# Binder swaps against a Nonomuraea S24 family peptidase

The target was an S24 family peptidase from Nonomuraea, possibly a single domain of it.

Target sequence: MRVRVEGDSMRPALVPGDWLLVRRGAAVRPGDLVVARLPGDPDQLIVKRAQWHGEEGWWLESDNQRAGGRRDSWDFGPVDEIVGRVVLRYWPLLRRR

Starting minibinder: QSRYKKRFQELKEKFLKELEKQAQKFFSPEEQKIVIRRFLDMFRQMLRILEEADDDDEEFLEVLLEVFEFFFKRLLEGLKNNPARFLKELQ

The predicted pose of the binder on its target:
């Protein structure tokens, strides 16, 4: 699946407007970027870093804790379902500066 | 032999030929190397993703090919619309 980044919660790794290729159902390891559904609003997808896996699921964190609206496991606890793993940021080309 | 790997290699060859043709119109040989290297770097990244994927995950592999086509189309558009700006931004 293809996902576009919105907001600043994953800076500096991801910025608004980044396009991501996501492999659904892929194995997840600590440190991976993942897509999950926002608890309480499952139509909304979120991009977070999977930190560790426990009995109740993955602990997900924003890379940028200073961004407003964290929307990570500090707010909603661990999540048991990961939609997929981010395998590539393929657009825009031009951020390496 | 995955059929997706064959399709991916065929696309790469087609896109590389067109990229070389267009880059020659606007760029010096050294500048052409920069553009071609950027394309090949993305190709290699996508090839690793393709090789790591399960061969039976056809939906994902089709999306990977679509992403490669999208990347090339946008790369070529950027090159044609403003070659000097495009090259500066690649570096």
């Amino acid at each position: 699946m293809r996902v576009r980044v919105e907001g600043d919660s994953m800076r500096p790794a991801l910025v608004p407007g980044d396009w991501l290729l996501v492999r659904r159902g892929a194995a997840v390891r600590p440190g991976d970027l993942v897509v999950a559904r926002l608890p309480g609003d499952p139509d909304q997808l979120i991009v977070k870093r999977a930190q560790w896996h426990g009995e109740e699921g993955w602990w997900l964190e924003s890379d940028n804790q200073r961004a407003g609206g964290r929307r990570d496991s500090w707010d909603f606890g661990p999540v048991d379902e990961i939609v997929g793993r981010v395998v590539l940021r393929y657009w825009p080309l031009l951020r390496r500066r | 032999q995955s059929r997706y790997k064959k399709r991916f290699q065929e696309l790469k060859e087609k896109f590389l030929k067109e990229l070389e043709k267009q880059a020659q119109k606007f760029f010096s040989p050294e500048e052409q190397k920069i553009v071609i290297r950027r394309f090949l770097d993305m190709f290699r990244q996508m090839l690793r993703i393709l090789e790591e994927a399960d061969d039976d995950d056809e939906e994902f592999l089709e999306v990977l090919l679509e992403v490669f086509e999208f990347f090339f189309k946008r790369l070529l558009e950027g090159l044609k619309n403003n070659p000097a700006r495009f090259l500066k931004e690649l570096q």

All structures and effects on binding described here were predicted by computation, not measured.

## F70→H

Versus the starting design, F70→H was predicted to bind better. On binder helix 3, F70 had rested against target Y90 and W91. Histidine kept the Y90 contact, traded W91 for W19, and hydrogen-bonded to target R2 and Y90. Binder M42 shifted from target L88 to L93, and binder E66 lost its salt bridge to target R2. A ring able to both pack and hydrogen-bond plausibly suited this partly polar patch. This candidate became the template.

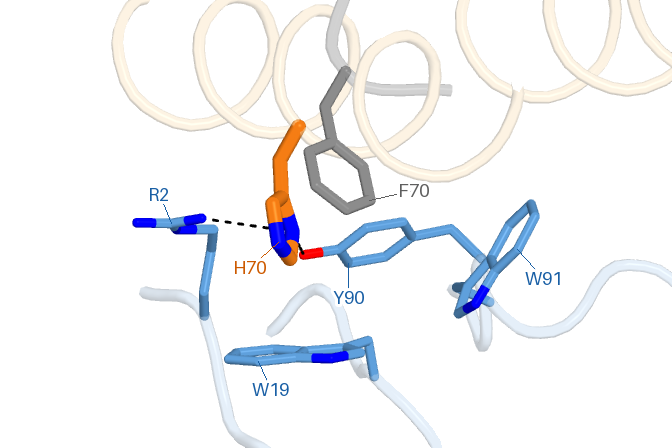
F70→H with target R2, W19, Y90 and W91; in the close-ups, the old side chain is gray, the new one orange and the target's residues blue. These views use one predicted model apiece and draw its polar contacts as dashes; the text counts only contacts that most of the models share.

## F86→L

Predicted binding under F86→L was impaired. F86, on binder helix 4, had only grazed target W91, and leucine made no lasting contact. Binder R38 gained a hydrogen bond to the backbone of target L93, while binder M42 lost touch with that residue. The larger ring may have supported the neighboring helices. The swap was dropped.

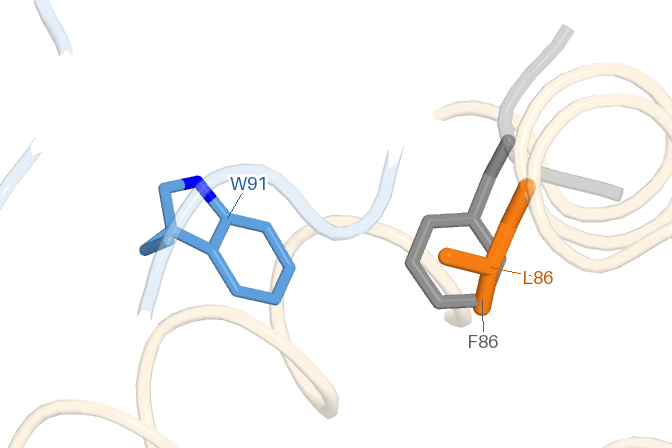
F86→L beside target W91.

## E89→W

E89→W was computed to be an affinity-reducing change. The glutamate on binder helix 4 had brushed target L94, whereas tryptophan lay against target W91, P92 and L93. Elsewhere, binder I49 lost target L21. Extra contact at this edge may have come at the expense of the fit along the target's strands. The template kept E89.

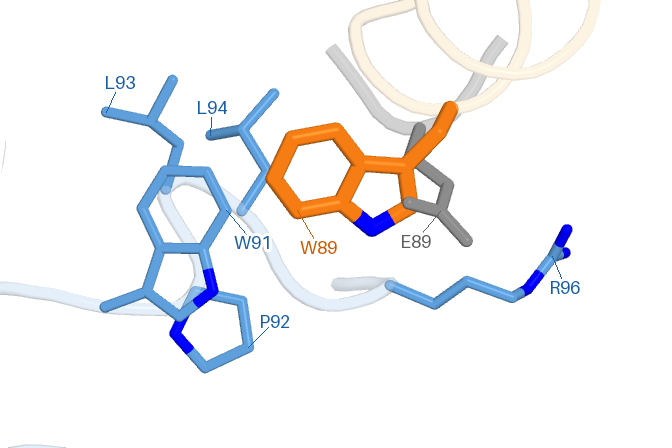
E89→W with target W91, P92, L93, L94 and R96.

## I49→Y

When I49→Y was introduced into the template, predicted binding declined sharply. I49, on binder helix 2, had nestled against target L21 and L88. With tyrosine, the binder could not be placed reliably, so its contacts were unknown. A long ring tipped with a hydroxyl was probably a poor match for this aliphatic site. Isoleucine stayed.

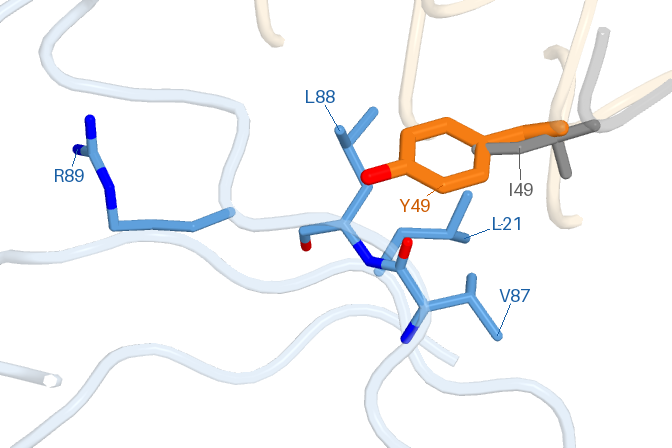
I49→Y, laid onto the earlier design's pose, with target L21, V87, L88 and R89.

## E89→D

Versus the template, E89→D was predicted to bind about equally well. Aspartate retained the negative charge and, like glutamate, only skimmed target L94. Shortening such a peripheral side chain apparently cost little. The swap was not carried forward.

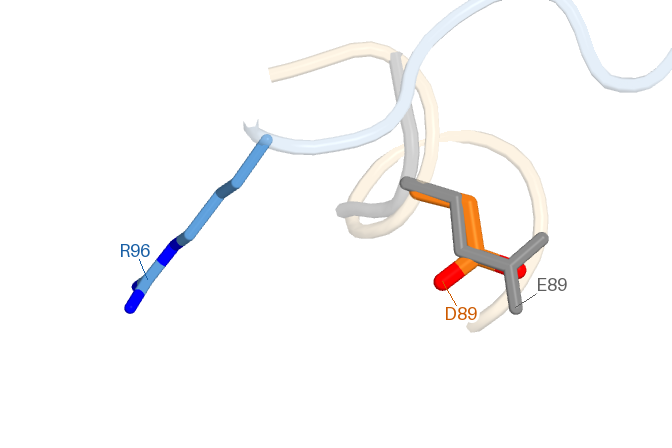
E89→D near target R96.

## L90→F

Modelled binding under L90→F was essentially preserved. Leucine and phenylalanine at this helix 4 position both leaned on target L93. That loop residue seemed to accept either hydrophobic partner, with no reward for the larger one. The template retained leucine.

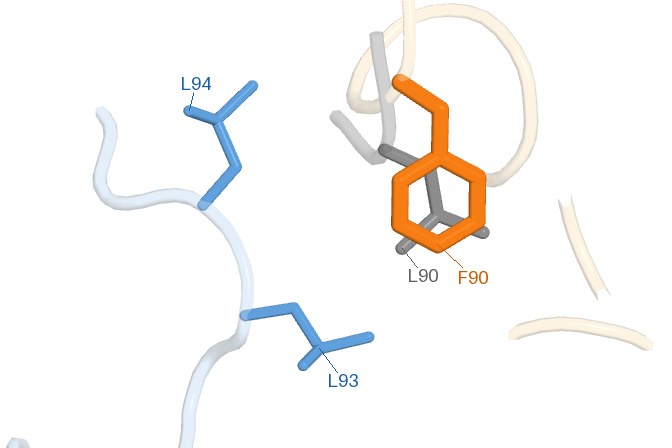
L90→F with target L93 and L94.

## L64→W

L64→W was predicted to be a strongly affinity-reducing change. L64, on binder helix 3, had made only glancing contact with target L21. Tryptophan pressed against it more fully, and binder E52 gained a backbone hydrogen bond to target R23, while binder V63 and E66 regained target R2. However, binder M42 and M46 both lost target Y90, and M42 also lost L93. The bulky indole may have tilted helix 2 away from those residues. The candidate was discarded.

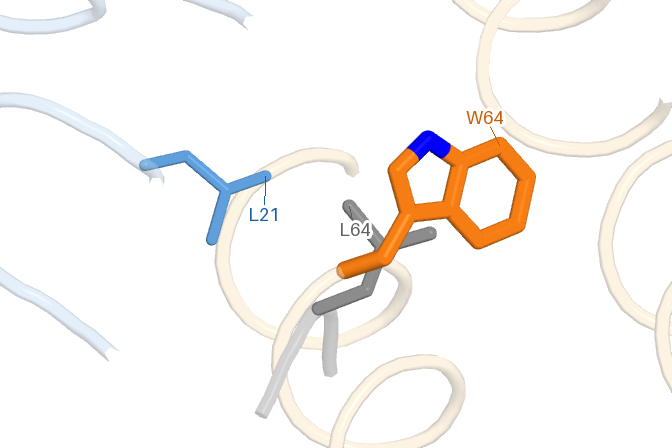
L64→W beside target L21.

## H70→W

When H70→W was introduced, predicted binding held roughly steady. Tryptophan gave up histidine's hydrogen bonds to target R2 and Y90 and its contact with W19, settling against Y90 and W91. Binder L75 and F86 reached target L93, and binder M42 moved from L93 to L88. Binder M46 lost target Y90, and binder I49 lost L21. The broader ring and rearranged packing may have offset the losses, so the hydrogen bonds did not appear indispensable. H70 remained.

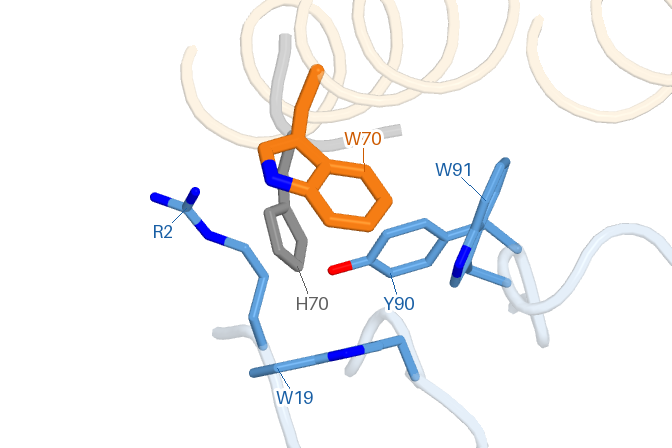
H70→W with target R2, W19, Y90 and W91.

## R74→Y

Versus the template, R74→Y was predicted to bind worse. R74, on binder helix 3, had lain against target W91. Tyrosine kept that contact and added target W19, though binder M42 lost target L93. Arginine can pair both its flexible chain and its positive charge with a tryptophan ring, which might explain the preference, but the contacts did not settle the matter. R74 was kept.

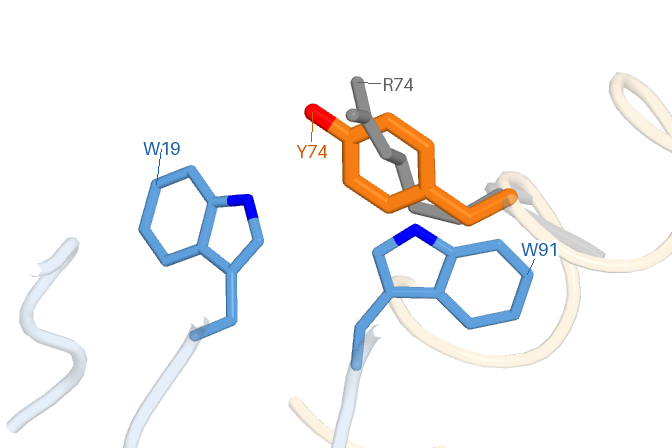
R74→Y with target W19 and W91.

## M46→I

Computed binding under M46→I was severely impaired. From binder helix 2, methionine had spanned target L88 and Y90, whereas isoleucine scarcely reached L88. Binder H70 lost its hydrogen bond to target R2, and binder M42 and I49 lost target L93 and L21, respectively. Binder E66 recovered its salt bridge to target R2 and binder F86 met target L93, without rescuing the result. The shorter, branched side chain probably could not fill the same space. Methionine stayed.

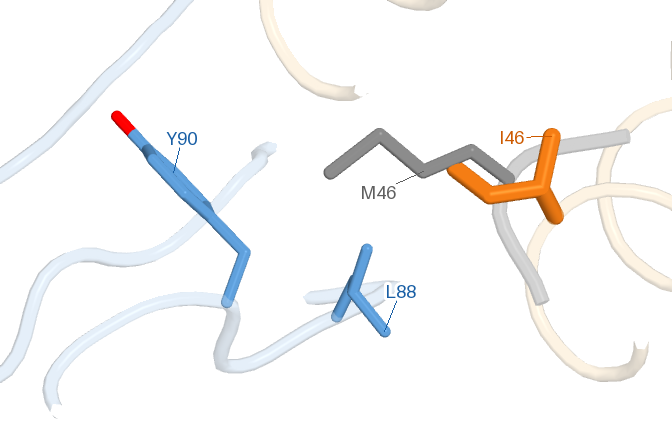
M46→I with target L88 and Y90.

## V67→M

V67→M was modelled as a strongly affinity-reducing change. V67, on binder helix 3, had sat among target R2, L21 and Y90. The methionine candidate yielded no trustworthy arrangement of the complex. Crowding was a reasonable inference, since the shorter valine already touched the target on several sides. The swap was rejected.

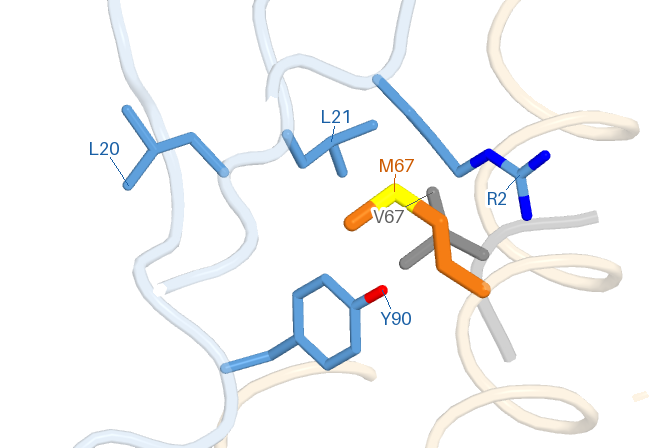
V67→M with target R2, L20, L21 and Y90.

## V67→A

When V67→A was introduced, predicted binding improved. Alanine still met target R2 and Y90 but no longer reached L21. Binder I49 also lost target L21, and binder M42 lost target L93, so added contacts did not account for the gain. Together with the methionine result, this suggested a tight spot where a small side chain let the helix seat more comfortably. The candidate, carrying H70 and A67, became the template.

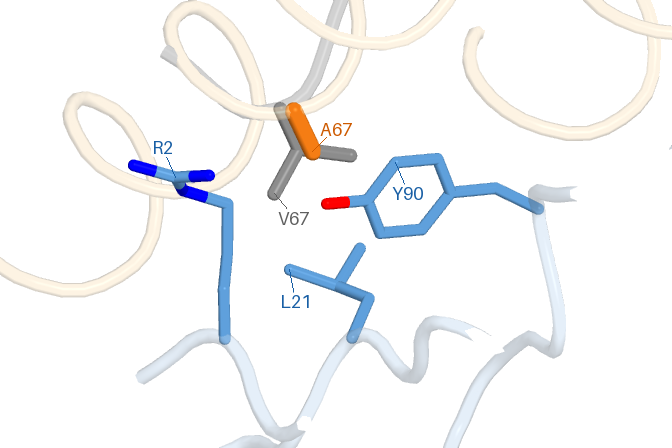
V67→A with target R2, L21 and Y90.

## V63→S

Versus the new template, V63→S was expected to bind about equally well. Valine on binder helix 3 had touched target M1, and serine kept that contact while hydrogen-bonding to its backbone. Binder D54 formed a salt bridge with target R23, and binder F60 and L64 met target V22 and L21, respectively. The new polar interactions may only have repaid the cost of displacing water. V63 was retained.

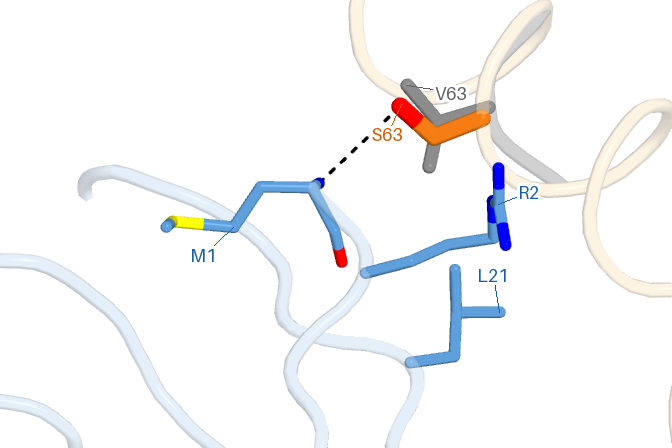
V63→S with target M1, R2 and L21.

## D57→E

Predicted binding under D57→E was largely preserved. From the binder loop between helices 2 and 3, either acid formed a salt bridge with target R23. The flexible arginine and loop presumably absorbed the difference in length. The template kept aspartate.

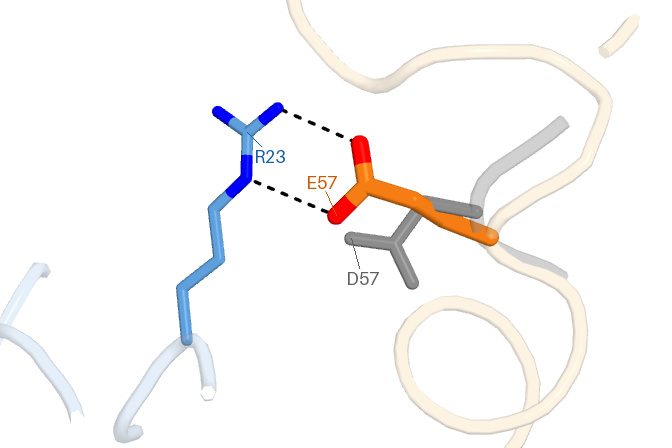
D57→E beside target R23.

## S2→T

S2→T was computed to be a roughly affinity-neutral change. Neither serine nor threonine at the start of binder helix 1 engaged the target, so the extra methyl group had no evident role in binding. The swap was not adopted.

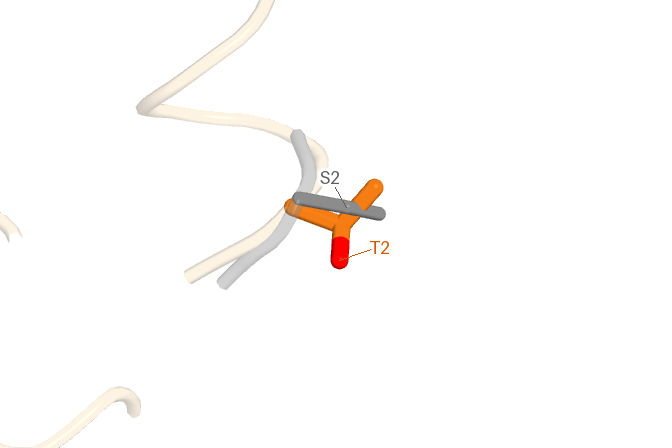
S2→T, with no target residue close enough to be drawn.

## G78→E

When G78→E was introduced, modelled binding held about steady. Glycine on binder helix 3 had made no persistent contact. Glutamate reached target W91, while binder R38 lost target L93, and the gain and loss may have cancelled. G78 stayed.

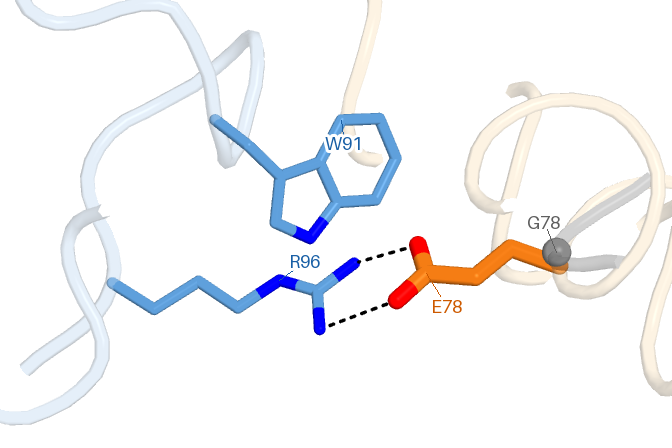
G78→E with target W91 and R96.

## L65→F

Versus the template, L65→F was predicted to bind about as well. Neither side chain at this helix 3 position contacted the target, although binder I49 regained target L21. The ring was probably tolerated because it lay outside the interface. The template was unchanged.

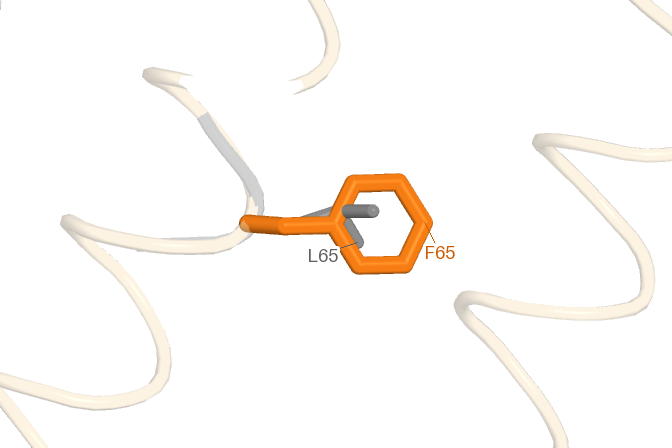
L65→F, with no target residue near enough to be drawn.

## L64→F

Predicted binding under L64→F was greatly impaired. Binder L64 had lightly touched target L21, and with phenylalanine the complex could not be modelled with confidence. As with tryptophan, an aromatic ring seemed too bulky here, even though leucine itself made little contact. The swap was dropped.

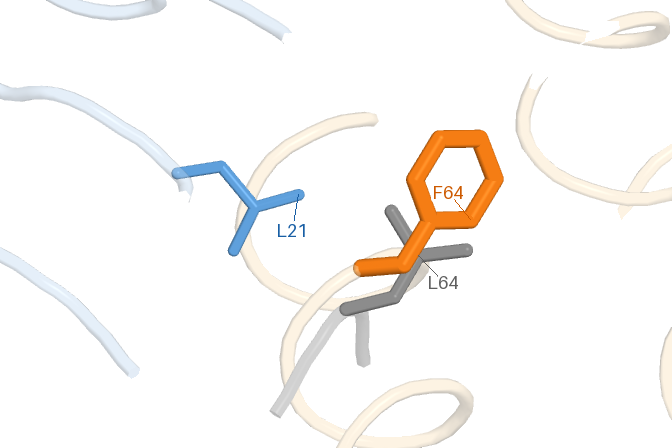
L64→F beside target L21.

## The final design

The best design overall combined F70→H + V67→A. It was predicted to bind far better than the starting design, with a confidently modelled interface.

Final sequence: QSRYKKRFQELKEKFLKELEKQAQKFFSPEEQKIVIRRFLDMFRQMLRILEEADDDDEEFLEVLLEAFEHFFKRLLEGLKNNPARFLKELQ

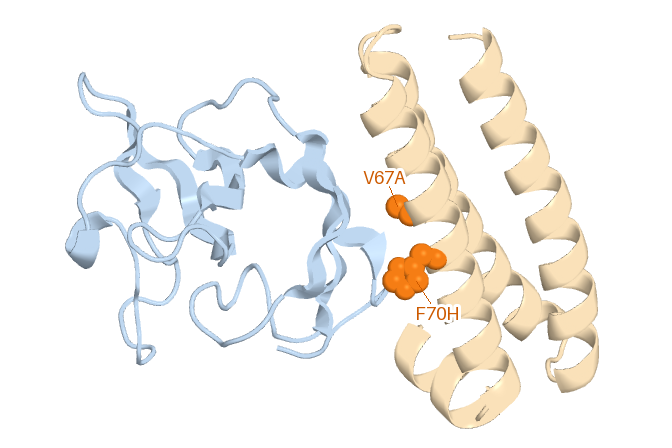
The whole final complex, with the target pale blue, the binder pale orange and the side chains that differ from the start as orange spheres.

## What the target wants from a binder

The predictions favored a close, largely hydrophobic fit of binder helices 2 and 3 against the target's strands. On helix 2, they favored long, flexible M46 across target L88 and Y90, and aliphatic I49 against target V87 and L88. On helix 3, they favored small A67 facing target R2 and Y90, leucine at 64, and R74 against target W91. At binder position 70, histidine was preferred to phenylalanine, and tryptophan did about as well as histidine.

Binder M42, F60 and F71 also carried the modelled interface but were never varied. M42 met target Y90, F60 covered target L21, R23 and V87, and F71 lay against target Y90, W91 and L93. The edges were more permissive: either acid at binder position 57 paired with target R23, leucine or phenylalanine at 90 served target L93, and valine or serine at 63 suited target M1.

The predictions most strongly disfavored added bulk at binder positions 49, 64 and 67, and isoleucine in place of M46. They also went against tyrosine at 74, leucine at 86 and tryptophan at 89. Several swaps added contacts without improving predicted binding, so a side chain's fit to the available space appeared to matter more than how much of the target it touched.